The target was a dinitrogenase iron-molybdenum cofactor biosynthesis domain-containing protein from Ignavibacteriota, possibly a single domain of it.

Target sequence: MKLLAIPNFGERISPRLDYAESLHLITVEENSVIKKETIKIIPHNLLDRINLIIGLKPNVVICDGLSDLIYNKLTENKIEVIPWIHGSVNEIIEKYLNGDIQVKATKI

Starting nanobody, numbered sequentially along the chain: QVQLQESGGGLVQAGGSLRLSCAASGSISSIDDMGWYRQAPGKQREFVAISSDGEPYYAGSVKGRFTISRDNAKNTVYLQMNSLEPEDTAVYYCNVLAGRKDYWGQGTQVTVSA

In silico complex, binder last:
């Protein structure tokens, strides 16, 4: 059983993890979605927003853009981060379940 | 290093309009996102709008009133602010995500009088 967190604007993944309006939480077991829920991210402060995500204790965060600072904060808290993913939330869930998640190649 | 220069802030009466611009320069390998954030006195910085791959995203409080646009050839992002309200009074900051690092401008003051 894994808990996925996908930061979003409506039906689409947020272009930035740090400032997404809400978070889709998806419970997955053996390639099946068991539960979905959506939580609004209310705090405006970046640290409070990230601590909210950490406190939910997701196994995996699937996101688009984020800074190295935020990436490291999540991984330091034993959360797997799959960054630079674009598309609709449902599309991304399907790709994750199929093992087809691909990191967008953005380099310094 | 990326350097950001905002312009276009000022004083305007409620119902008025302003257009902000922000030009990015320096050692830019690639730009992922360009956007606008704001900080009102005594409050924390909050998201306003972001342009990602040309797709615009807005905070609920400004949707329908503000329009973000981006000129990738000039590495410049714009924010057209219409139907301004006193609650829009803030320092507006340009943000660029490039090379997995956030870069911030110095900010430009927008003041909306009743």
């Amino acid at each position: 059983m894994k808990l996925l967190a996908i930061p979003n604007f409506g039906e689409r993944i947020s272009p930035r993890l740090d400032y997404a309006e809400s978070l889709h939480l998806i419970t997955v077991e053996e390639n099946s979605v068991i539960k979905k829920e959506t939580i609004k991210i209310i705090p405006h402060n970046l640290l409070d927003r990230i601590n909210l995500i950490i406190g939910l204790k997701p196994n995996v965060v699937i996101c688009d853009g984020l800074s190295d600072l935020i990436y490291n904060k999540l991984t330091e808290n034993k959360i797997e981060v799959i960054p630079w993913i674009h598309g609709s939330v449902n599309e991304i869930i399907e790709k994750y379940l199929n093992g087809d998640i691909q990191v967008k190649a953005t380099k310094i | 290093q990326v350097q950001l220069q905002e312009s276009g802030g000022g004083l305007v009466q409620a119902g008025g309009s302003l257009r902000l611009s922000c030009a990015a320069s320096g050692s830019i390998s690639s730009i992922d996102d360009m956007g606008w954030y704001r900080q009102a006195p005594g409050k924390q910085r909050e998201f306003v709008a972001i342009s990602s791959d040309g797709e615009p995203y807005y905070a609920g409080s400004v949707k329908g009133r503000f329009t973000i646009s981006r000129d990738n050839a000039k590495n410049t992002v714009y924010l057209q602010m219409n139907s301004l309200e006193p609650e829009d009074t803030a320092v507006y900051y340009c943000n660029v995500l490039a090379g997995r690092k956030d870069y911030w401008g110095q900010g430009t003051q927008v003041t909306v009088s009743a």

All structures and binding outcomes here were computed, and none has been measured.

## Candidate 1: R100G

Benchmarked against the running best, still the starting design, R100G ranked lower for predicted binding. In the binder's CDR3, R100 had formed a salt bridge and a backbone-to-backbone hydrogen bond with target D68 and rested against target W84. Glycine removed the side chain, and the variant could not be placed reliably, suggesting that the starting interface depended on it.

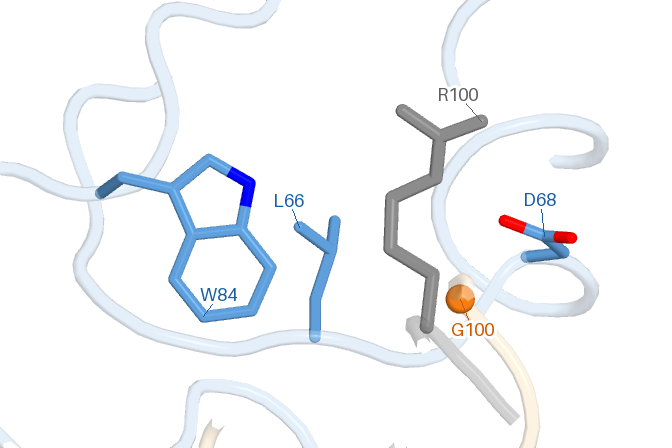
R100G near target L66, D68 and W84, with the old side chain gray, the new one orange and target residues blue. In every panel, a dashed line is a polar contact in that particular model; the text follows the consensus of the predictions, so the two can differ.

## Candidate 2: R100S

In the R100S variant, predicted recognition of the target was far poorer than in the running best. Serine lacks the reach and charge to replace the salt bridge to target D68, which may explain why no dependable binding position emerged.

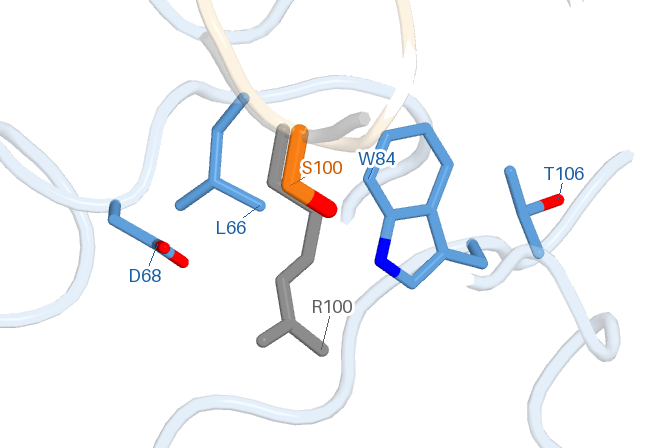
R100S laid onto the earlier design's pose, with target L66, D68, W84 and T106.

## Candidate 3: S52T/R100K

The modelled interaction of S52T/R100K lost strength against the running best. Lysine kept the positive charge that had faced target D68, while threonine added a branch in CDR2, where binder S52 had touched target P15. The pose was uncertain, and either mutation could have been responsible.

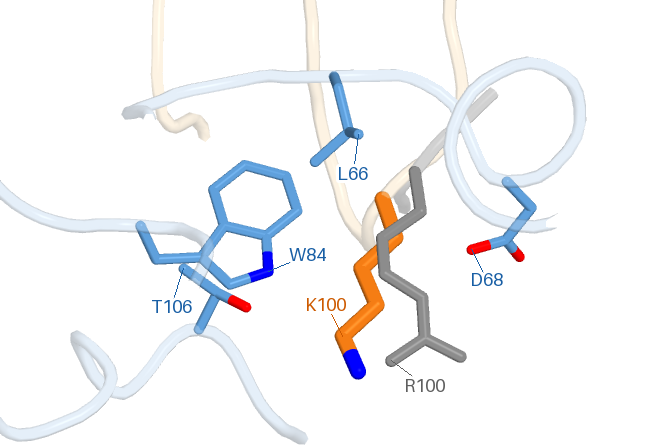
R100K with target L66, D68, W84 and T106.

## Candidate 4: Y58L

Y58L had essentially no effect on predicted binding. Tyrosine and leucine alike only grazed target F9 from this CDR2 position, so the ring probably contributed little. Binder Q44 picked up a contact with target H44, but the starting design remained the running best.

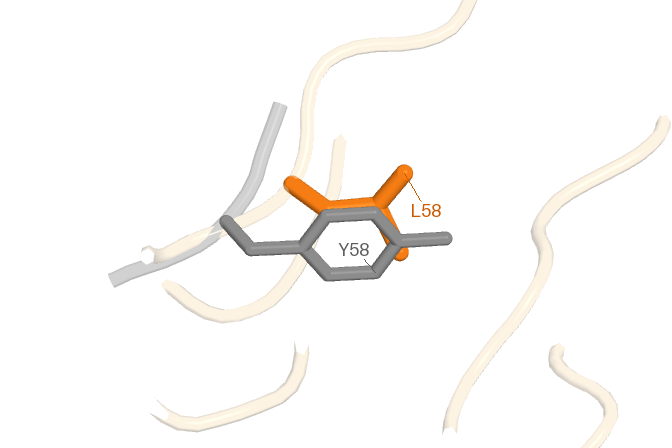
Y58L, with no target residue close enough to be drawn.

## Candidate 5: I50L/Y57N

Compared with the running best, I50L/Y57N ranked far lower for predicted binding. In CDR2, binder I50 had leaned on target R16, and binder Y57 on target F9 and P15. The variant had no reliable pose. Asparagine gave up a flat ring suited to those nonpolar residues, though leucine's different branching may also have mattered.

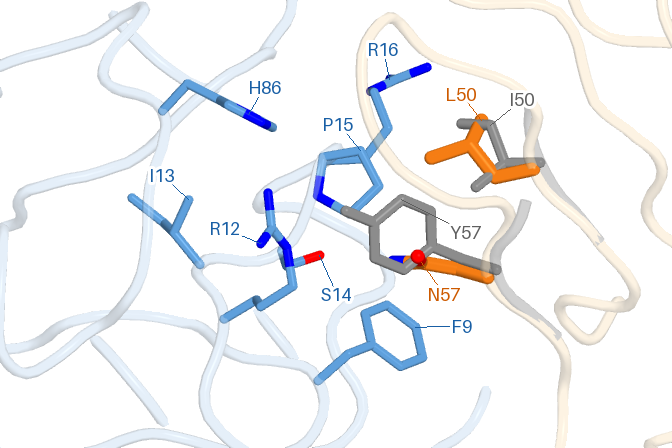
I50L/Y57N laid onto the earlier design's pose, with target residues including F9, P15 and R16.

## Candidate 6: S52L/D102S

With S52L/D102S, computed recognition fell far below that of the running best. Leucine added bulk beside target P15, and serine removed the CDR3 carboxylate that had formed a salt bridge with target R16. Crowding, the lost charge or both could explain the unresolved binding position.

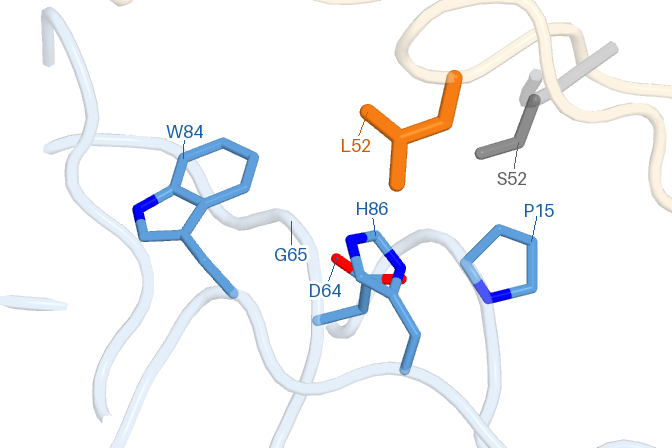
S52L with target P15, D64, G65, W84 and H86.

## Candidate 7: N95E

The interaction made by N95E was predicted to be weaker than that of the running best. Binder N95, in CDR3, had hydrogen-bonded to target R16. Glutamate might seem a natural partner for arginine, but the pose became uncertain. Its extra length or charge may have fitted poorly where binder D102 already engaged that arginine.

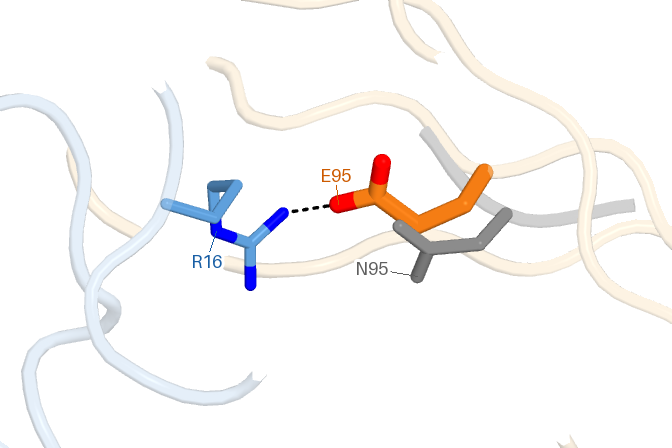
N95E with target R16.

## Candidate 8: Y57K/N95S

Y57K/N95S was strongly unfavorable for predicted binding. A flexible, charged lysine replaced the ring against target F9 and P15, and the shorter serine may not have reached target R16. Without a trustworthy pose, these explanations remained tentative.

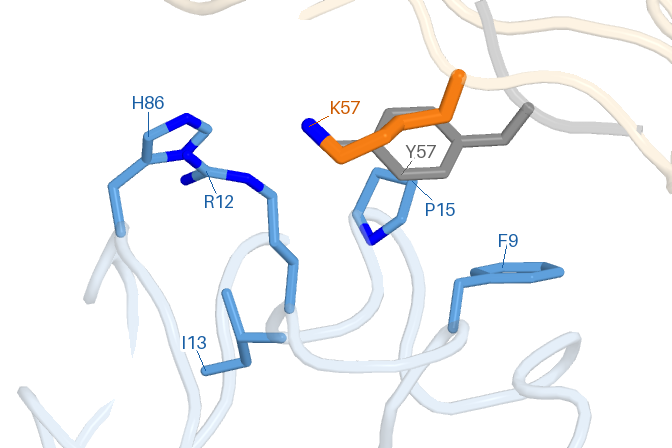
Y57K with target F9, R12, I13, P15 and H86.

## Candidate 9: Y57K/G99L

Set against the running best, Y57K/G99L ranked far lower for modelled binding and could not be positioned with confidence. The shared lysine pointed to the lost ring as a possible cause. However, although binder G99 had made no consistent target contact, leucine there could have restricted the CDR3 backbone.

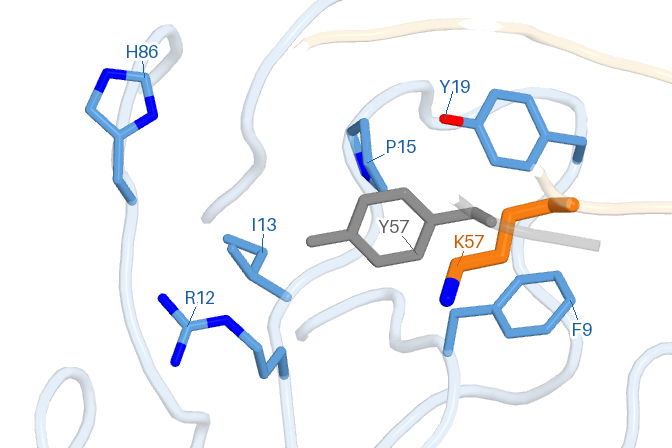
Y57K with target F9, R12, I13, P15, Y19 and H86.

## Candidate 10: Y57S/L97Y

In Y57S/L97Y, predicted recognition was much poorer than in the running best. Binder L97, in CDR3, had nestled against target R16, G65, L66 and S67, where tyrosine may have been too large. Serine also removed the ring at binder position 57, and the uncertain pose left the cause open.

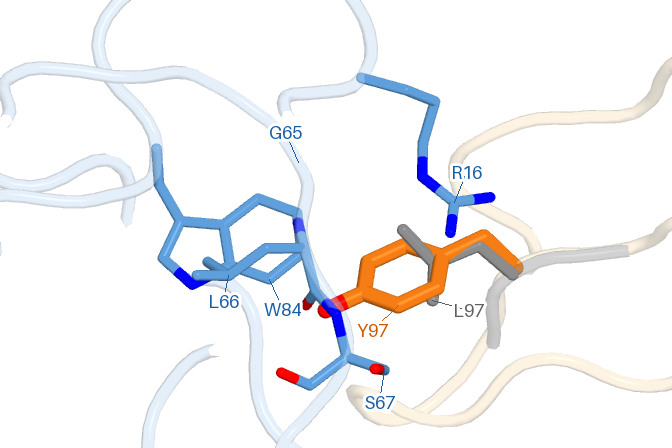
L97Y laid onto the earlier design's pose, with target R16, G65, L66, S67 and W84.

## Candidate 11: N95E/D102L

The computed interaction of N95E/D102L lost strength against the running best, with no dependable pose. Leucine removed the salt bridge to target R16, along with a possible repulsion between binder D102 and target D18. Offering a carboxylate from binder position 95 apparently did not compensate.

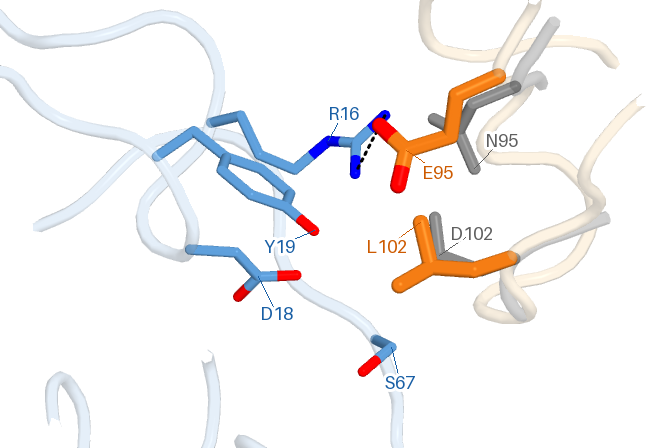
N95E/D102L with target R16, D18, Y19 and S67.

## Candidate 12: D33Y

D33Y was favorable for predicted binding and became the running best. In CDR1, the binder's aspartate had contacted only target R16. Tyrosine kept that contact, extended to target P15, D64 and W84, and hydrogen-bonded to D64. A broad ring with a polar tip plausibly suited this mixed surface, even though binder F47 lost contact with target Y19.

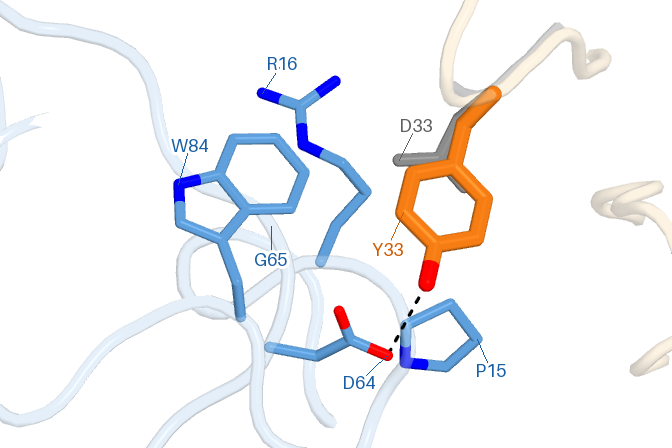
D33Y with target P15, R16, D64, G65 and W84.

## Candidate 13: S52A/Y57H/R100G

Benchmarked against the running best, now carrying Y33, S52A/Y57H/R100G ranked far higher for predicted binding and was carried forward. In these models, neither serine nor alanine at binder position 52 held a consistent contact. Histidine kept a ring against target F9 and P15, lost contact with target R12 and added a hydrogen bond to target Y19. Glycine preserved the backbone hydrogen bond to target D68, while giving up the salt bridge and arginine's contacts with target K107 and I108.

In the binder's framework, Y37 gained packing and a hydrogen bond with target D18, and F47 regained target Y19. Binder Q44 released target N45, and binder N95 lost its hydrogen bond to target R16. No single mutation could be credited. Since R100G alone had lowered predicted binding in the starting design, its effect probably depended on the surrounding residues.

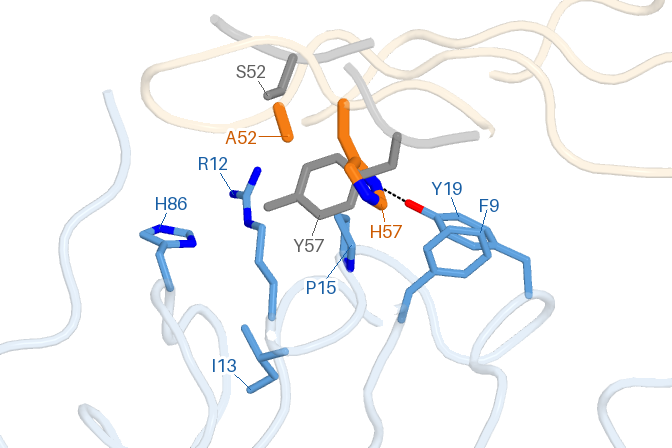
S52A/Y57H with target F9, R12, I13, P15, Y19 and H86.

## Candidate 14: S29F/P56G

With S29F/P56G, modelled recognition improved over the running best, and both mutations were kept. Neither binder position, 29 in CDR1 or 56 in CDR2, touched the target consistently before or after, and binder H57 lost contact with target F9. The contacts did not explain the gain, though altered loop shape was a possibility.

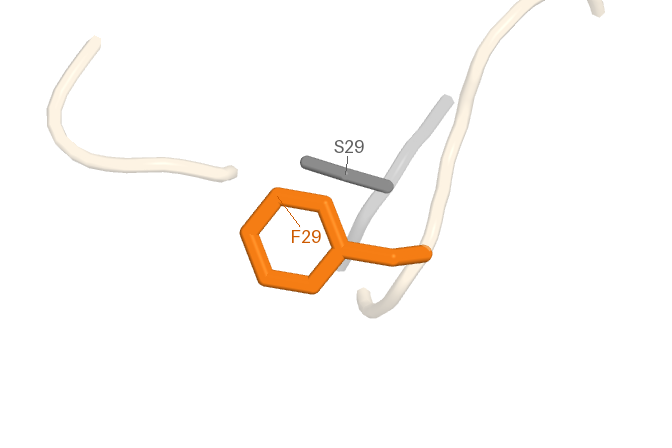
S29F, with no target residue close enough to be drawn.

## Candidate 15: Y33T/G99Y

The predicted interaction of Y33T/G99Y was far weaker than that of the running best, and its pose was unreliable. Threonine was probably too short to reproduce binder Y33's coverage of target R16, D64, G65 and W84, or its hydrogen bond to D64. Tyrosine also added considerable bulk where binder G99 had only brushed target D68, so the loss could not be assigned to either mutation.

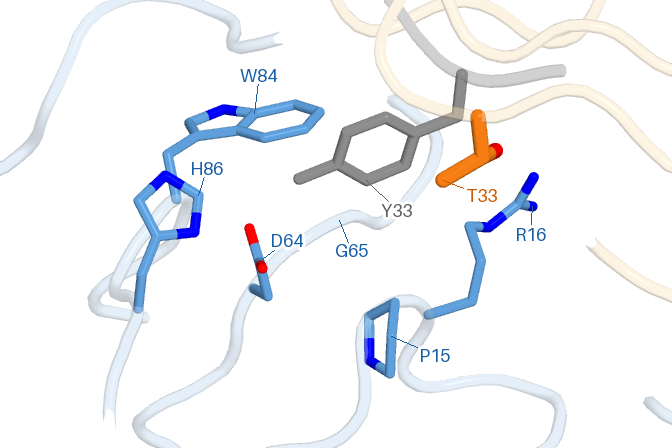
Y33T with target P15, R16, D64, G65, W84 and H86.

## Candidate 16: D102S

D102S was strongly unfavorable for computed binding relative to the running best, leaving no credible pose. Made alone, it isolated the importance of binder D102, most likely because neutral serine could not replace its salt bridge to target R16.

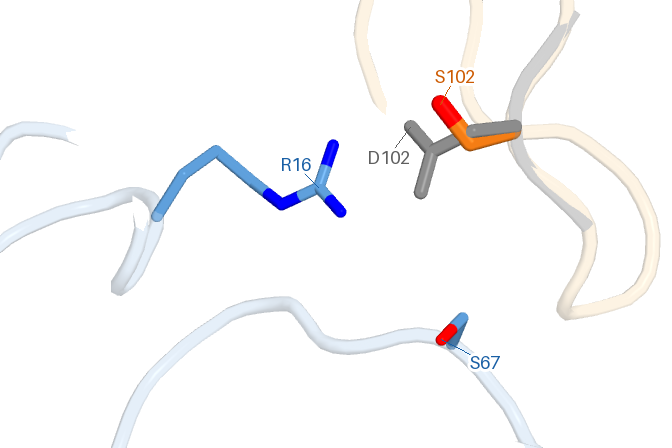
D102S laid onto the earlier design's pose, with target R16 and S67.

## The final design and the target's preferences

The best design overall was candidate 14, carrying S29F/D33Y/S52A/P56G/Y57H/R100G. It had a confidently modelled interface and ranked far above the start for predicted binding.

Final sequence: QVQLQESGGGLVQAGGSLRLSCAASGSIFSIDYMGWYRQAPGKQREFVAISADGEGHYAGSVKGRFTISRDNAKNTVYLQMNSLEPEDTAVYYCNVLAGGKDYWGQGTQVTVSA

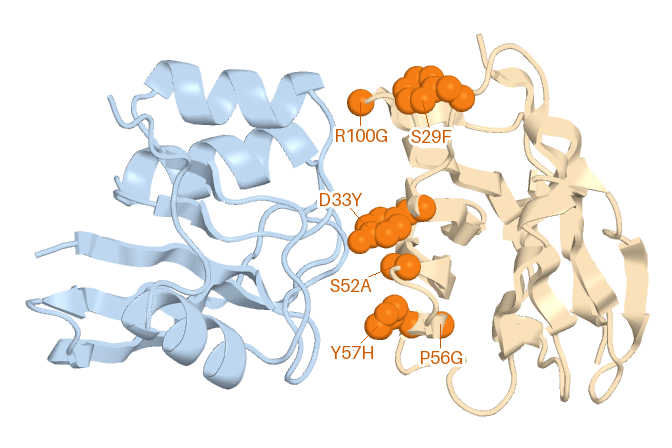
The whole final complex, with the target pale blue, the binder pale orange and side chains that differ from the start as orange spheres.

The predictions favored surrounding target R16 with an aspartate at binder position 102, aliphatic side chains at 50 and 97, and a tyrosine at 33 that also reached target D64 and W84. Single mutations supported D102 and Y33 most directly. A ring at binder position 57 and a small residue at 52 appeared to suit target P15, although both were changed only in combinations. Binder G100 met target D68 through its backbone, while framework residues Y37, Q44 and F47 covered the target's D18, H44 and F9/Y19, respectively.

The predictions argued against neutralizing binder D102, placing glutamate at 95 or replacing R100 in the otherwise unchanged starting design. Less conclusively, they disfavored losing the ring at 33 or 57 and adding bulk at 52, 97 or 99.